# Reading a Helix Against a Proline-Rich Loop: Substitutions in a 70-Residue Minibinder

The target is a carboxypeptidase regulatory-like domain-containing protein from an Acidobacteriota bacterium; the sequence shown may be only one domain of it. Every structure and every binding outcome described here comes from computation, and none has been measured.

Target sequence: MKSAKRFSTLLVSWLIACQSPTAPINTSQVYGRLAGLVTIGPNCPVQQPGQPCPTPPSAYTLRKILVYDEQRTRLLHTVDIDTQGLYAIDLVPARYLVDLKGAGLDRSSDVPKIVEIHANSVTTVNIVIDTGLR

Starting design, a minibinder of 70 residues: NNDDEKLIEILQLIIYLLELMIMYYEQQLENTKKNSGDTERIKSLEITIATDKIIKAILEKILAEVKKRQ

Here is the predicted structure of the unmutated complex.
């Protein structure tokens, strides 16, 4: 009788252990964030003194941020730019190549750029686009 | 689909070029008011700007509808 109670206690302990959430064999995916501000200009062919040429909202929506693998063999993401010029994407920690899907005569010295994304961290890449409008 | 993606890109380009054109005409309107005050040119520019803004609004609605099909 005493040995049967000890055996039953051990079985209950095993059942409790089987019902407990076990640590996943694979770790949960952890993300870092790539984000930045896109600045676009000039927006007029000829800038007159006292005549502002603000960036129209469609200038941001026409252009995209491209995220490749480090070796530029695969396009992994196309990221939209909001009407304030901000973009952001969550990425698994790794090295990436960030580039621009531009328009017309766009130039930027900020891309292409190799970045390293770290877990639970924001990596900021600001991108200045010269439209080539003169 | 692929056809819808190309249509989205074309609409975005047209809307962008139209916004640049509206900004250019708004500058010409301001310059005409300051420099000459030519009433007939002012009226013509105001009509052109208003028409282009209506066209832009229509294209933006079409773009929104095409994007819903994504």
């Amino acid at each position: 009788m005493k040995s049967a109670k000890r055996f039953s206690t051990l079985l209950v302990s095993w059942l409790i252990a089987c019902q407990s959430p076990t640590a996943p064999i694979n770790t949960s995916q952890v993300y870092g964030r790539l984000a930045g501000l896109v600045t676009i200009g000039p927006n007029c062919p000829v800038q007159q003194p006292g005549q502002p040429c603000p960036t129209p909202p469609s200038a941001y929506t026409l252009r995209k941020i491209l995220v490749y693998d480090e070796q530029r063999t695969r396009l992994l993401h196309t990221v939209d730019i909001d009407t304030q010029g901000l973009y952001a994407i969550d990425l698994v920690p790794a090295r990436y190549l960030v580039d621009l899907k531009g328009a017309g005569l766009d130039r930027s010295s900020d891309v292409p750029k190799i970045v390293e994304i770290h877990a639970n961290s924001v990596t900021t890449v600001n991108i200045v686009i010269d439209t080539g409008l003169r | 689909n692929n056809d819808d993606e190309k249509l989205i890109e074309i609409l975005q380009l047209i809307i962008y070029l139209l916004e640049l054109m509206i900004m250019y005409y708004e500058q010409q309107l301001e310059n005409t008011k300051k420099n000459s005050g030519d009433t007939e040119r002012i009226k013509s520019l105001e009509i052109t700007i208003a028409t282009d803004k209506i066209i832009k609004a229509i294209l933006e609605k079409i773009l929104a509808e095409v994007k819903k099909r994504q």

The starting design lays its first helix across the target, and that helix supplies all of the main predicted contacts. Near its beginning, binder E9 forms a salt bridge with target K101, which sits in a strand. One stretch further on, L13 rests against target L62, in a short helix. Y16 covers P56, S58, A59 and L62 and hydrogen-bonds to R63. E19 leans on P56 and hydrogen-bonds to S58, through both that residue's side chain and its backbone. M23 lies against N43 and P56, in the target's loops, while Q27 and N31 reach Q51 in another loop region. The surface is therefore mixed: a greasy patch around L62, prolines beside it, and polar groups that need partners.

Each variant below is compared with the incumbent, meaning the best design so far.

## 1. L13W + Y16V

This variant changes two neighbors on the helix face that meets L62, and together the substitutions are predicted to be severely damaging. In the incumbent, L13 packs against L62, while Y16 spans P56, S58, A59 and L62 and hydrogen-bonds to R63. For the variant, the model finds no placement it can trust, so the new contacts cannot be read. One possible reason is that valine cannot replace tyrosine's hydrogen bond to R63, but the pair does not show which change matters. The starting design remains the incumbent.

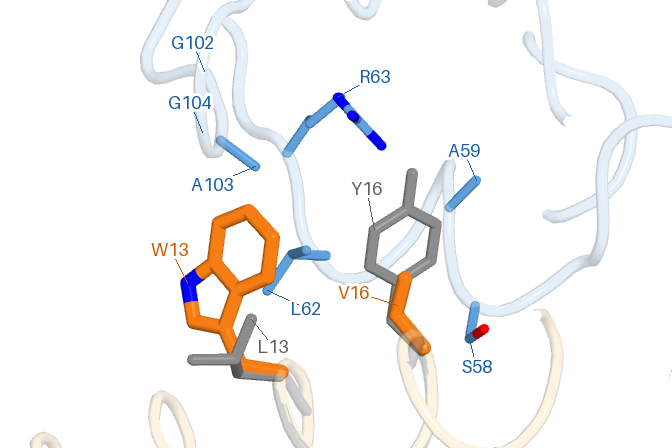
Close-up of L13W and Y16V laid onto the earlier design's pose, with the old side chains in gray, the new ones in orange and target residues including S58, A59, L62 and R63 in blue. These views use one predicted model apiece and draw its polar contacts as dashes; some don't hold up in repeat predictions, and the text doesn't count them.

## 2. L17I

Here leucine becomes its branched isomer at position 17, and the substitution is predicted to be tolerated, with essentially no change. Neither L17 nor I17 keeps a lasting contact with the target. The likely reason is simple: two greasy side chains of equal size are being exchanged where little depends on them in this pose. The incumbent stays as it was.

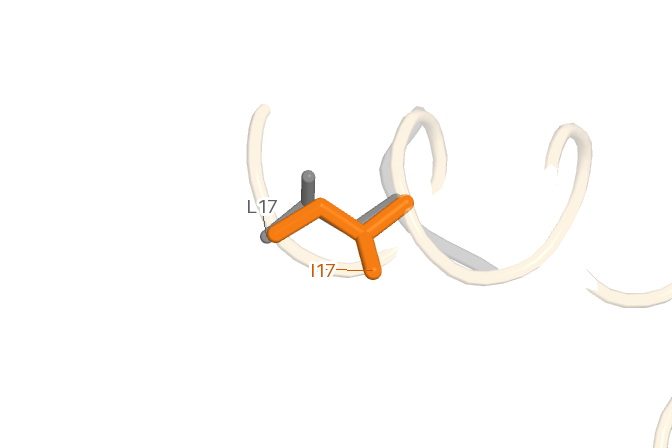
Close-up of L17I, with no target residue near enough to be drawn.

## 3. E19K

Position 19 goes from a negative to a positive side chain, and the model expects this to hurt badly. E19 sits against P56 and hydrogen-bonds to S58, by way of both its side chain and its backbone. With K19, the predicted complex loses any reliable arrangement. Lysine cannot offer the carboxylate that E19 presents to S58, which probably accounts for at least part of the loss. E19 is retained.

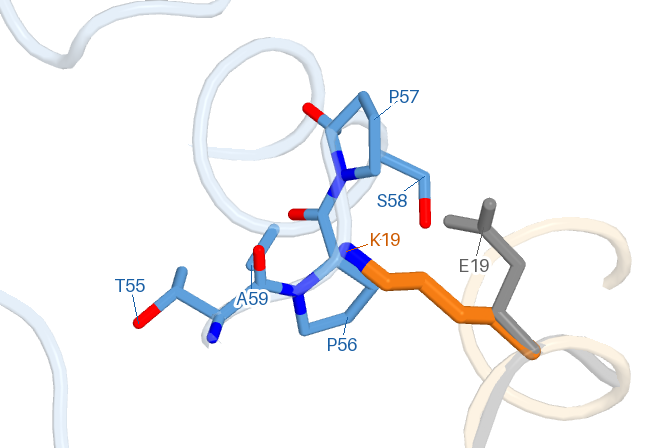
Close-up of E19K laid onto the earlier design's pose, with target residues T55, P56, P57, S58 and A59.

## 4. E19P

The same position now receives proline, and again the substitution is predicted to be highly damaging. The contacts at stake are those just described, with P56 and S58, and once more no dependable pose emerges to show what replaces them. Proline has no acidic group, and it also fits poorly inside a helix, so either effect could be responsible. The incumbent is unchanged.

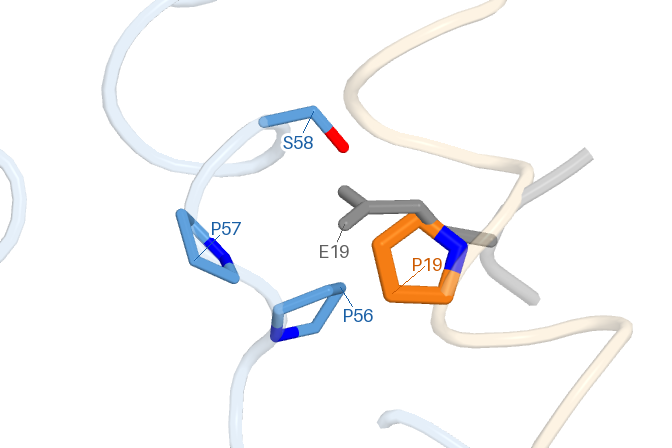
Close-up of E19P laid onto the earlier design's pose, with target residues P56, P57 and S58.

## 5. Y16N + E19K

This variant joins a small polar side chain at 16 to the lysine already seen at 19. The combination is expected to hurt by a wide margin. Y16 contributes broad contact with P56, S58, A59 and L62 plus the bond to R63; E19 contributes its contacts with P56 and S58. The model cannot place the variant confidently. Since E19K alone is predicted to do serious harm, this result says little about N16. Neither substitution is kept.

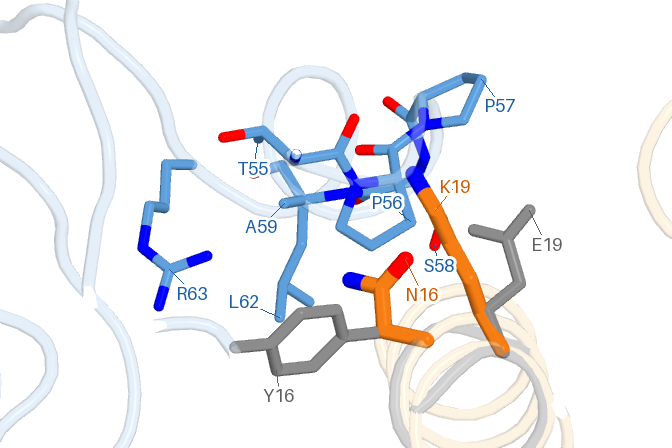
Close-up of Y16N and E19K laid onto the earlier design's pose, with target residues including P56, S58, A59, L62 and R63.

## 6. E9D

Glutamate is shortened to aspartate at position 9, a substitution predicted to be tolerated, with the outcome about level. E9 forms a salt bridge with target K101, and D9 forms it too. Both side chains carry the negative charge that a lysine favors, which plausibly explains the even result. E9 stays in the incumbent.

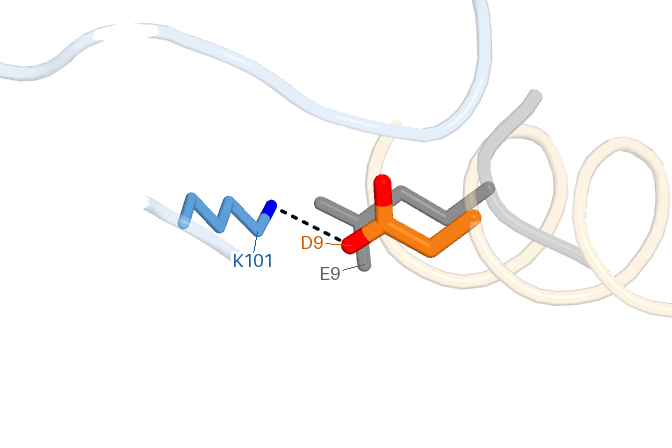
Close-up of E9D, with target residue K101.

## 7. L13W + L20S

Tryptophan returns at position 13, this time beside a serine at position 20, and the pair is predicted to be advantageous. W13 still packs on L62 and now extends to A103 and G104 in a nearby loop. L20 had only grazed N43, P56 and L133; S20 lies against N43 and P56, and its side chain hydrogen-bonds to the backbone of N43.

The whole pose also shifts. Y16 gives up its bond to R63 but gains both packing and a hydrogen bond at N43, and M21 meets C44. Meanwhile Q27 and N31 let go of Q51. A small polar side chain probably suits the exposed backbone near N43, though neither substitution can be credited alone. Both carry forward: the new incumbent has W13 and S20.

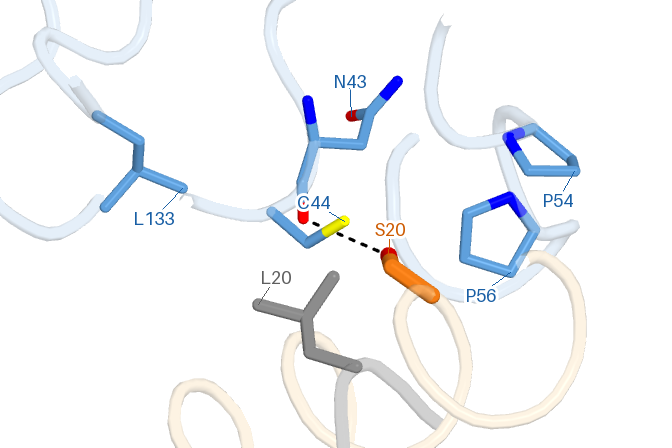
Close-up of L20S, with target residues N43, C44, P54, P56 and L133.

## 8. Y24V + Q28Y

An aromatic side chain is removed at position 24 and another introduced one turn later at 28. Together these substitutions are expected to hurt greatly. In the incumbent, Y24 spreads over V46, Q47, Q51 and C53 in the target's loops, whereas Q28 makes only slight contact with Q51. No trustworthy pose is available for the variant. Valine is too small to cover what tyrosine covers, a plausible cause, but Y28 may share the blame. Y24 and Q28 remain.

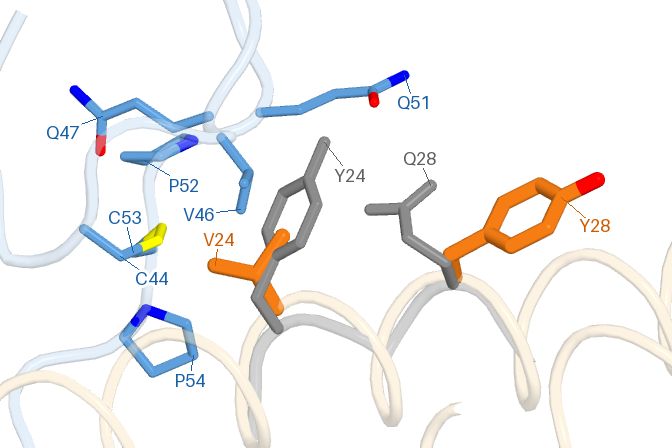
Close-up of Y24V and Q28Y laid onto the earlier design's pose, with target residues including V46, Q47, Q51 and C53.

## 9. W13L + Q28T

Position 13 goes back to leucine while position 28 takes a small hydroxyl side chain, and the variant is predicted to be tolerated, finishing about even. L13 touches L62, A103 and G104 far more lightly than W13 does. In partial exchange, T28 hydrogen-bonds to Q51, Q27 does the same, and Y24 adds packing on P52 and P54. Gains at the Q51 end may offset the thinner contact at 13, but the pair cannot confirm it. The incumbent keeps W13 and Q28.

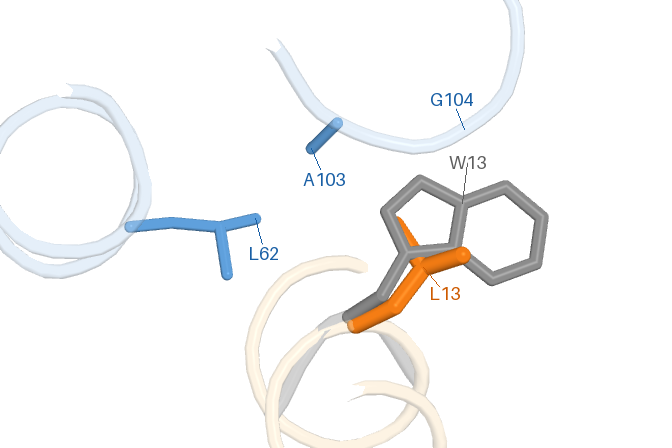
Close-up of W13L, with target residues L62, A103 and G104.

## 10. E19L

Leucine, similar in bulk to glutamate but uncharged, is placed at position 19. It is predicted to be strongly damaging. E19 still packs on P56 and hydrogen-bonds to S58 in this incumbent, and L19 leaves the model without a credible pose. Leucine could in principle rest against a proline, so the missing polar partner for S58 is the likelier problem. E19 stays.

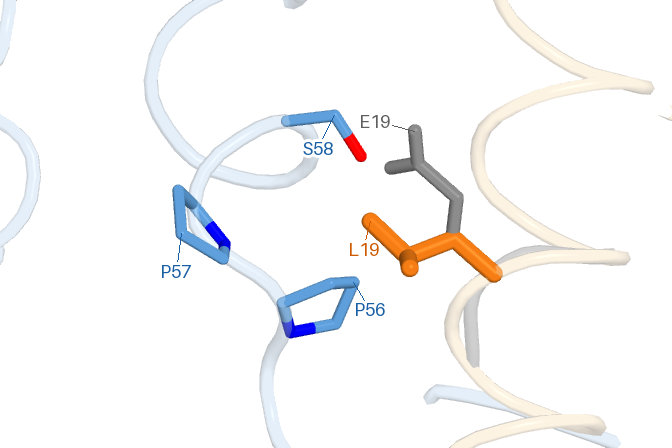
Close-up of E19L laid onto the earlier design's pose, with target residues P56, P57 and S58.

## 11. L17I + E19R

Isoleucine at 17 is now paired with arginine at 19, and the model expects the variant to hurt severely. L17 makes only marginal contact with N43 and L133, while E19 has its established contacts with P56 and S58. The variant's own contacts cannot be read with confidence. Arginine, like lysine, reverses the charge at 19, which makes it the stronger suspect, although this pair does not prove it. Neither substitution is adopted.

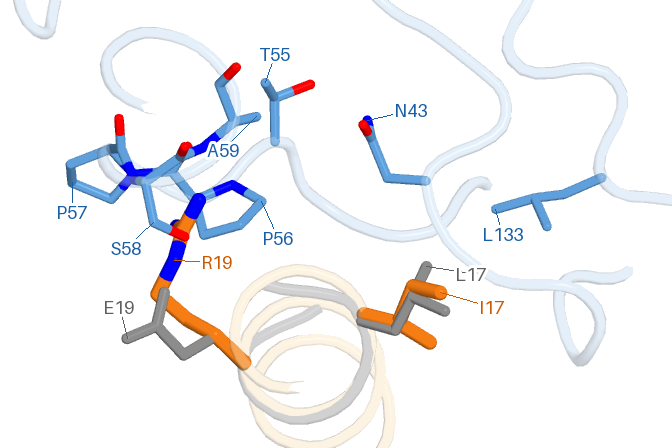
Close-up of L17I and E19R laid onto the earlier design's pose, with target residues including N43, P56, S58 and L133.

## 12. A64E

This substitution puts a charged side chain on the binder's second helix, and it is predicted to be tolerated, leaving the outcome roughly where it was. Neither A64 nor E64 keeps a stable contact with the target. The one recorded difference lies elsewhere: Y16 no longer packs on S58. Distance from the interface probably explains the indifference. A64 is kept.

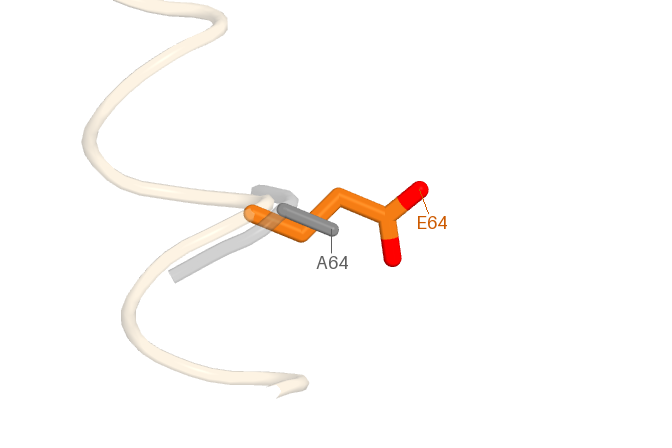
Close-up of A64E, with no target residue near enough to be drawn.

## 13. W13S + E19S

Serine replaces both a large aromatic and an acid, and the variant is predicted to be profoundly damaging. W13 packs on L62, A103 and G104; E19 packs on P56 and hydrogen-bonds to S58. With both gone, the model offers no convincing pose. Serine has a hydroxyl but neither glutamate's charge nor its reach, so the change at 19 may matter most, yet S13 also strips away greasy surface. The incumbent is unchanged.

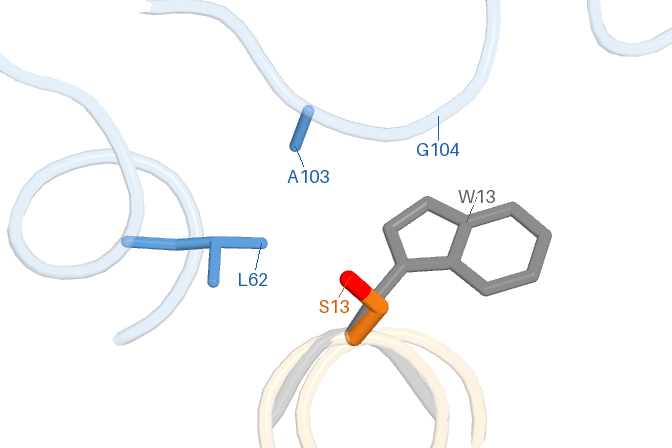
Close-up of W13S laid onto the earlier design's pose, with target residues L62, A103 and G104.

## 14. L17I

Isoleucine is tried by itself at position 17 in the W13 and S20 background, where it is predicted to be advantageous. L17 had only brushed N43 and L133, but I17 packs properly on L133, at the cost of Y16's packing on S58. The gain probably reflects greasy contact with L133 that was absent from the starting pose, where the same substitution made no difference. I17 joins W13 and S20 in the incumbent.

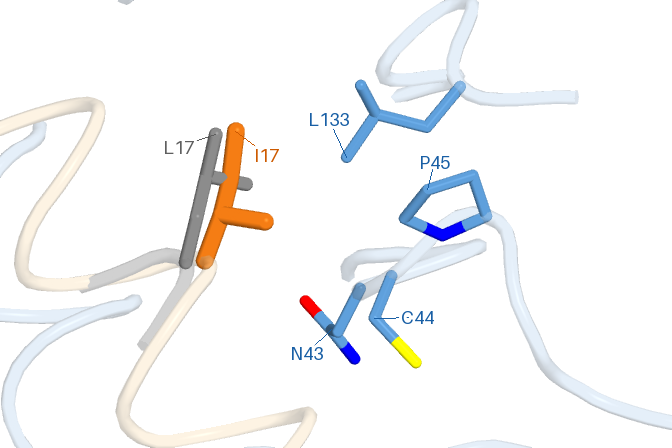
Close-up of L17I, with target residues N43, C44, P45 and L133.

## 15. Y16F + I17M

Phenylalanine removes tyrosine's hydroxyl at 16, and methionine replaces the branched side chain at 17. The two together are expected to hurt very substantially. F16 keeps the packing on N43, P56, A59, L62 and R63 but loses the hydrogen bond to N43. M17 still meets L133 and adds P45, W13 also reaches L133, and S20 gains a hydrogen bond to the backbone of P54. These contacts do not explain so large a loss, and neither substitution can be singled out. Y16 and I17 stay.

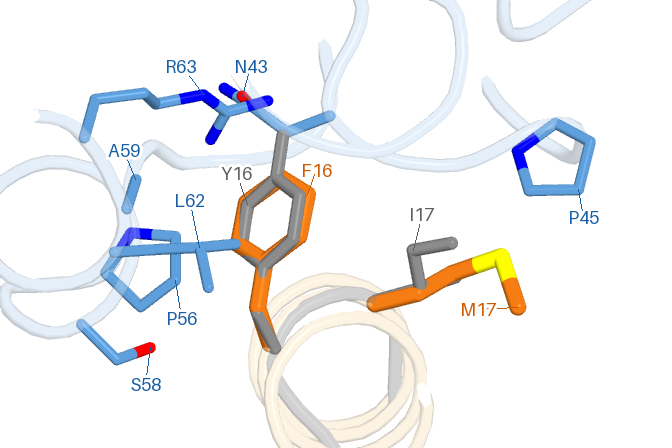
Close-up of Y16F and I17M, with target residues including N43, P45, P56, A59 and L62.

## 16. Y16V

Valine now appears alone at position 16, and the substitution is predicted to be advantageous. Y16 had covered N43, P56, A59, L62 and R63 and hydrogen-bonded to N43. V16 makes a smaller footprint on S58, A59 and L62, and S20 moves its hydrogen bond from the backbone of N43 to that of P54. A compact greasy side chain probably suits A59 and L62 well. Losing the bond to N43 is evidently not ruinous in itself, so it cannot alone account for the previous result. V16 is carried forward with W13, I17 and S20.

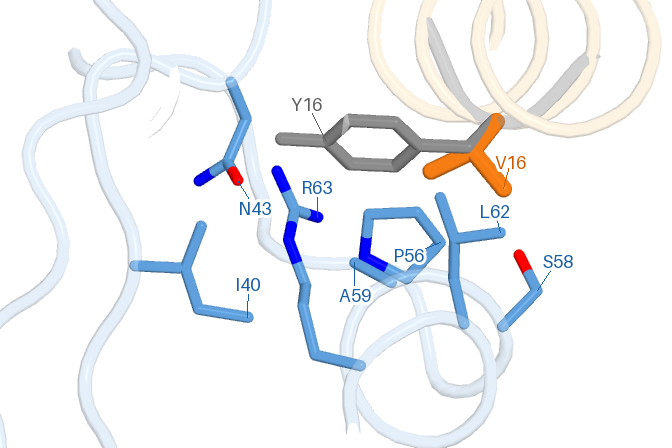
Close-up of Y16V, with target residues including N43, P56, S58, A59 and L62.

## 17. Q12R + M23Y

A positive side chain at 12 accompanies an aromatic one at 23, and the variant is predicted to be damaging, plainly though not drastically. R12 packs on L62, which Q12 had scarcely reached, and Y23 rests on P54 and P56 just as M23 does. Nothing visible is lost, so the contacts leave the decline unexplained, and it cannot be assigned to either substitution. Q12 and M23 remain.

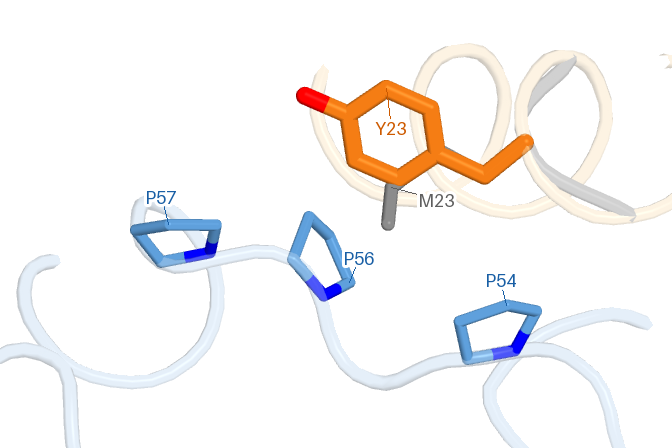
Close-up of M23Y, with target residues P54, P56 and P57.

## The best design

The overall best is the incumbent that entered the last comparison, carrying L13W, Y16V, L17I and L20S. It is predicted to be far better than the starting design, with a confidently modelled interface.

Final sequence: NNDDEKLIEILQWIIVILESMIMYYEQQLENTKKNSGDTERIKSLEITIATDKIIKAILEKILAEVKKRQ

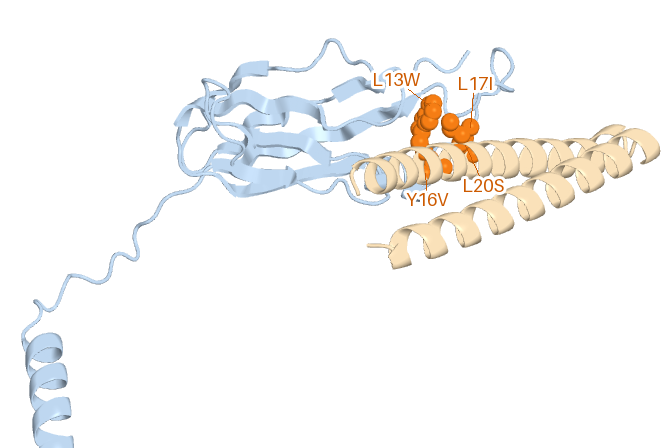
The whole final complex, with the target in pale blue, the binder in pale orange and the side chains that differ from the start as orange spheres.

## What this target wants from a binder

The predictions favor a single helix whose face alternates greasy and polar contacts. Position 19 gives the clearest lesson: keep glutamate, which packs on P56 and hydrogen-bonds to S58. Lysine, proline and leucine each fail there alone, and arginine and serine fail in company. At position 9, an acid meets K101, and either glutamate or aspartate serves.

Around L62, the predictions favor greasy side chains. Tryptophan at 13 reaches L62, A103, G104 and L105, but leucine does about as well when paired with T28, so tryptophan is not shown to be essential. Valine at 16 suits S58, A59 and L62 in the final background, despite failing beside W13 in the starting one. Isoleucine at 17 meets C44 and L133, and its benefit likewise depends on the background.

Serine at 20 can hydrogen-bond to the loop backbone, though it arrived with W13 and was never tested alone. Tyrosine at 24 covers V46, Q47, Q51 and C53; replacing it with valine looks risky, with the caveat that Q28Y came along. Methionine at 23 sits well on P54 and P56, and tyrosine there brought no visible gain.

What to avoid, then, is losing the acid at 19, and judging a substitution from one background alone.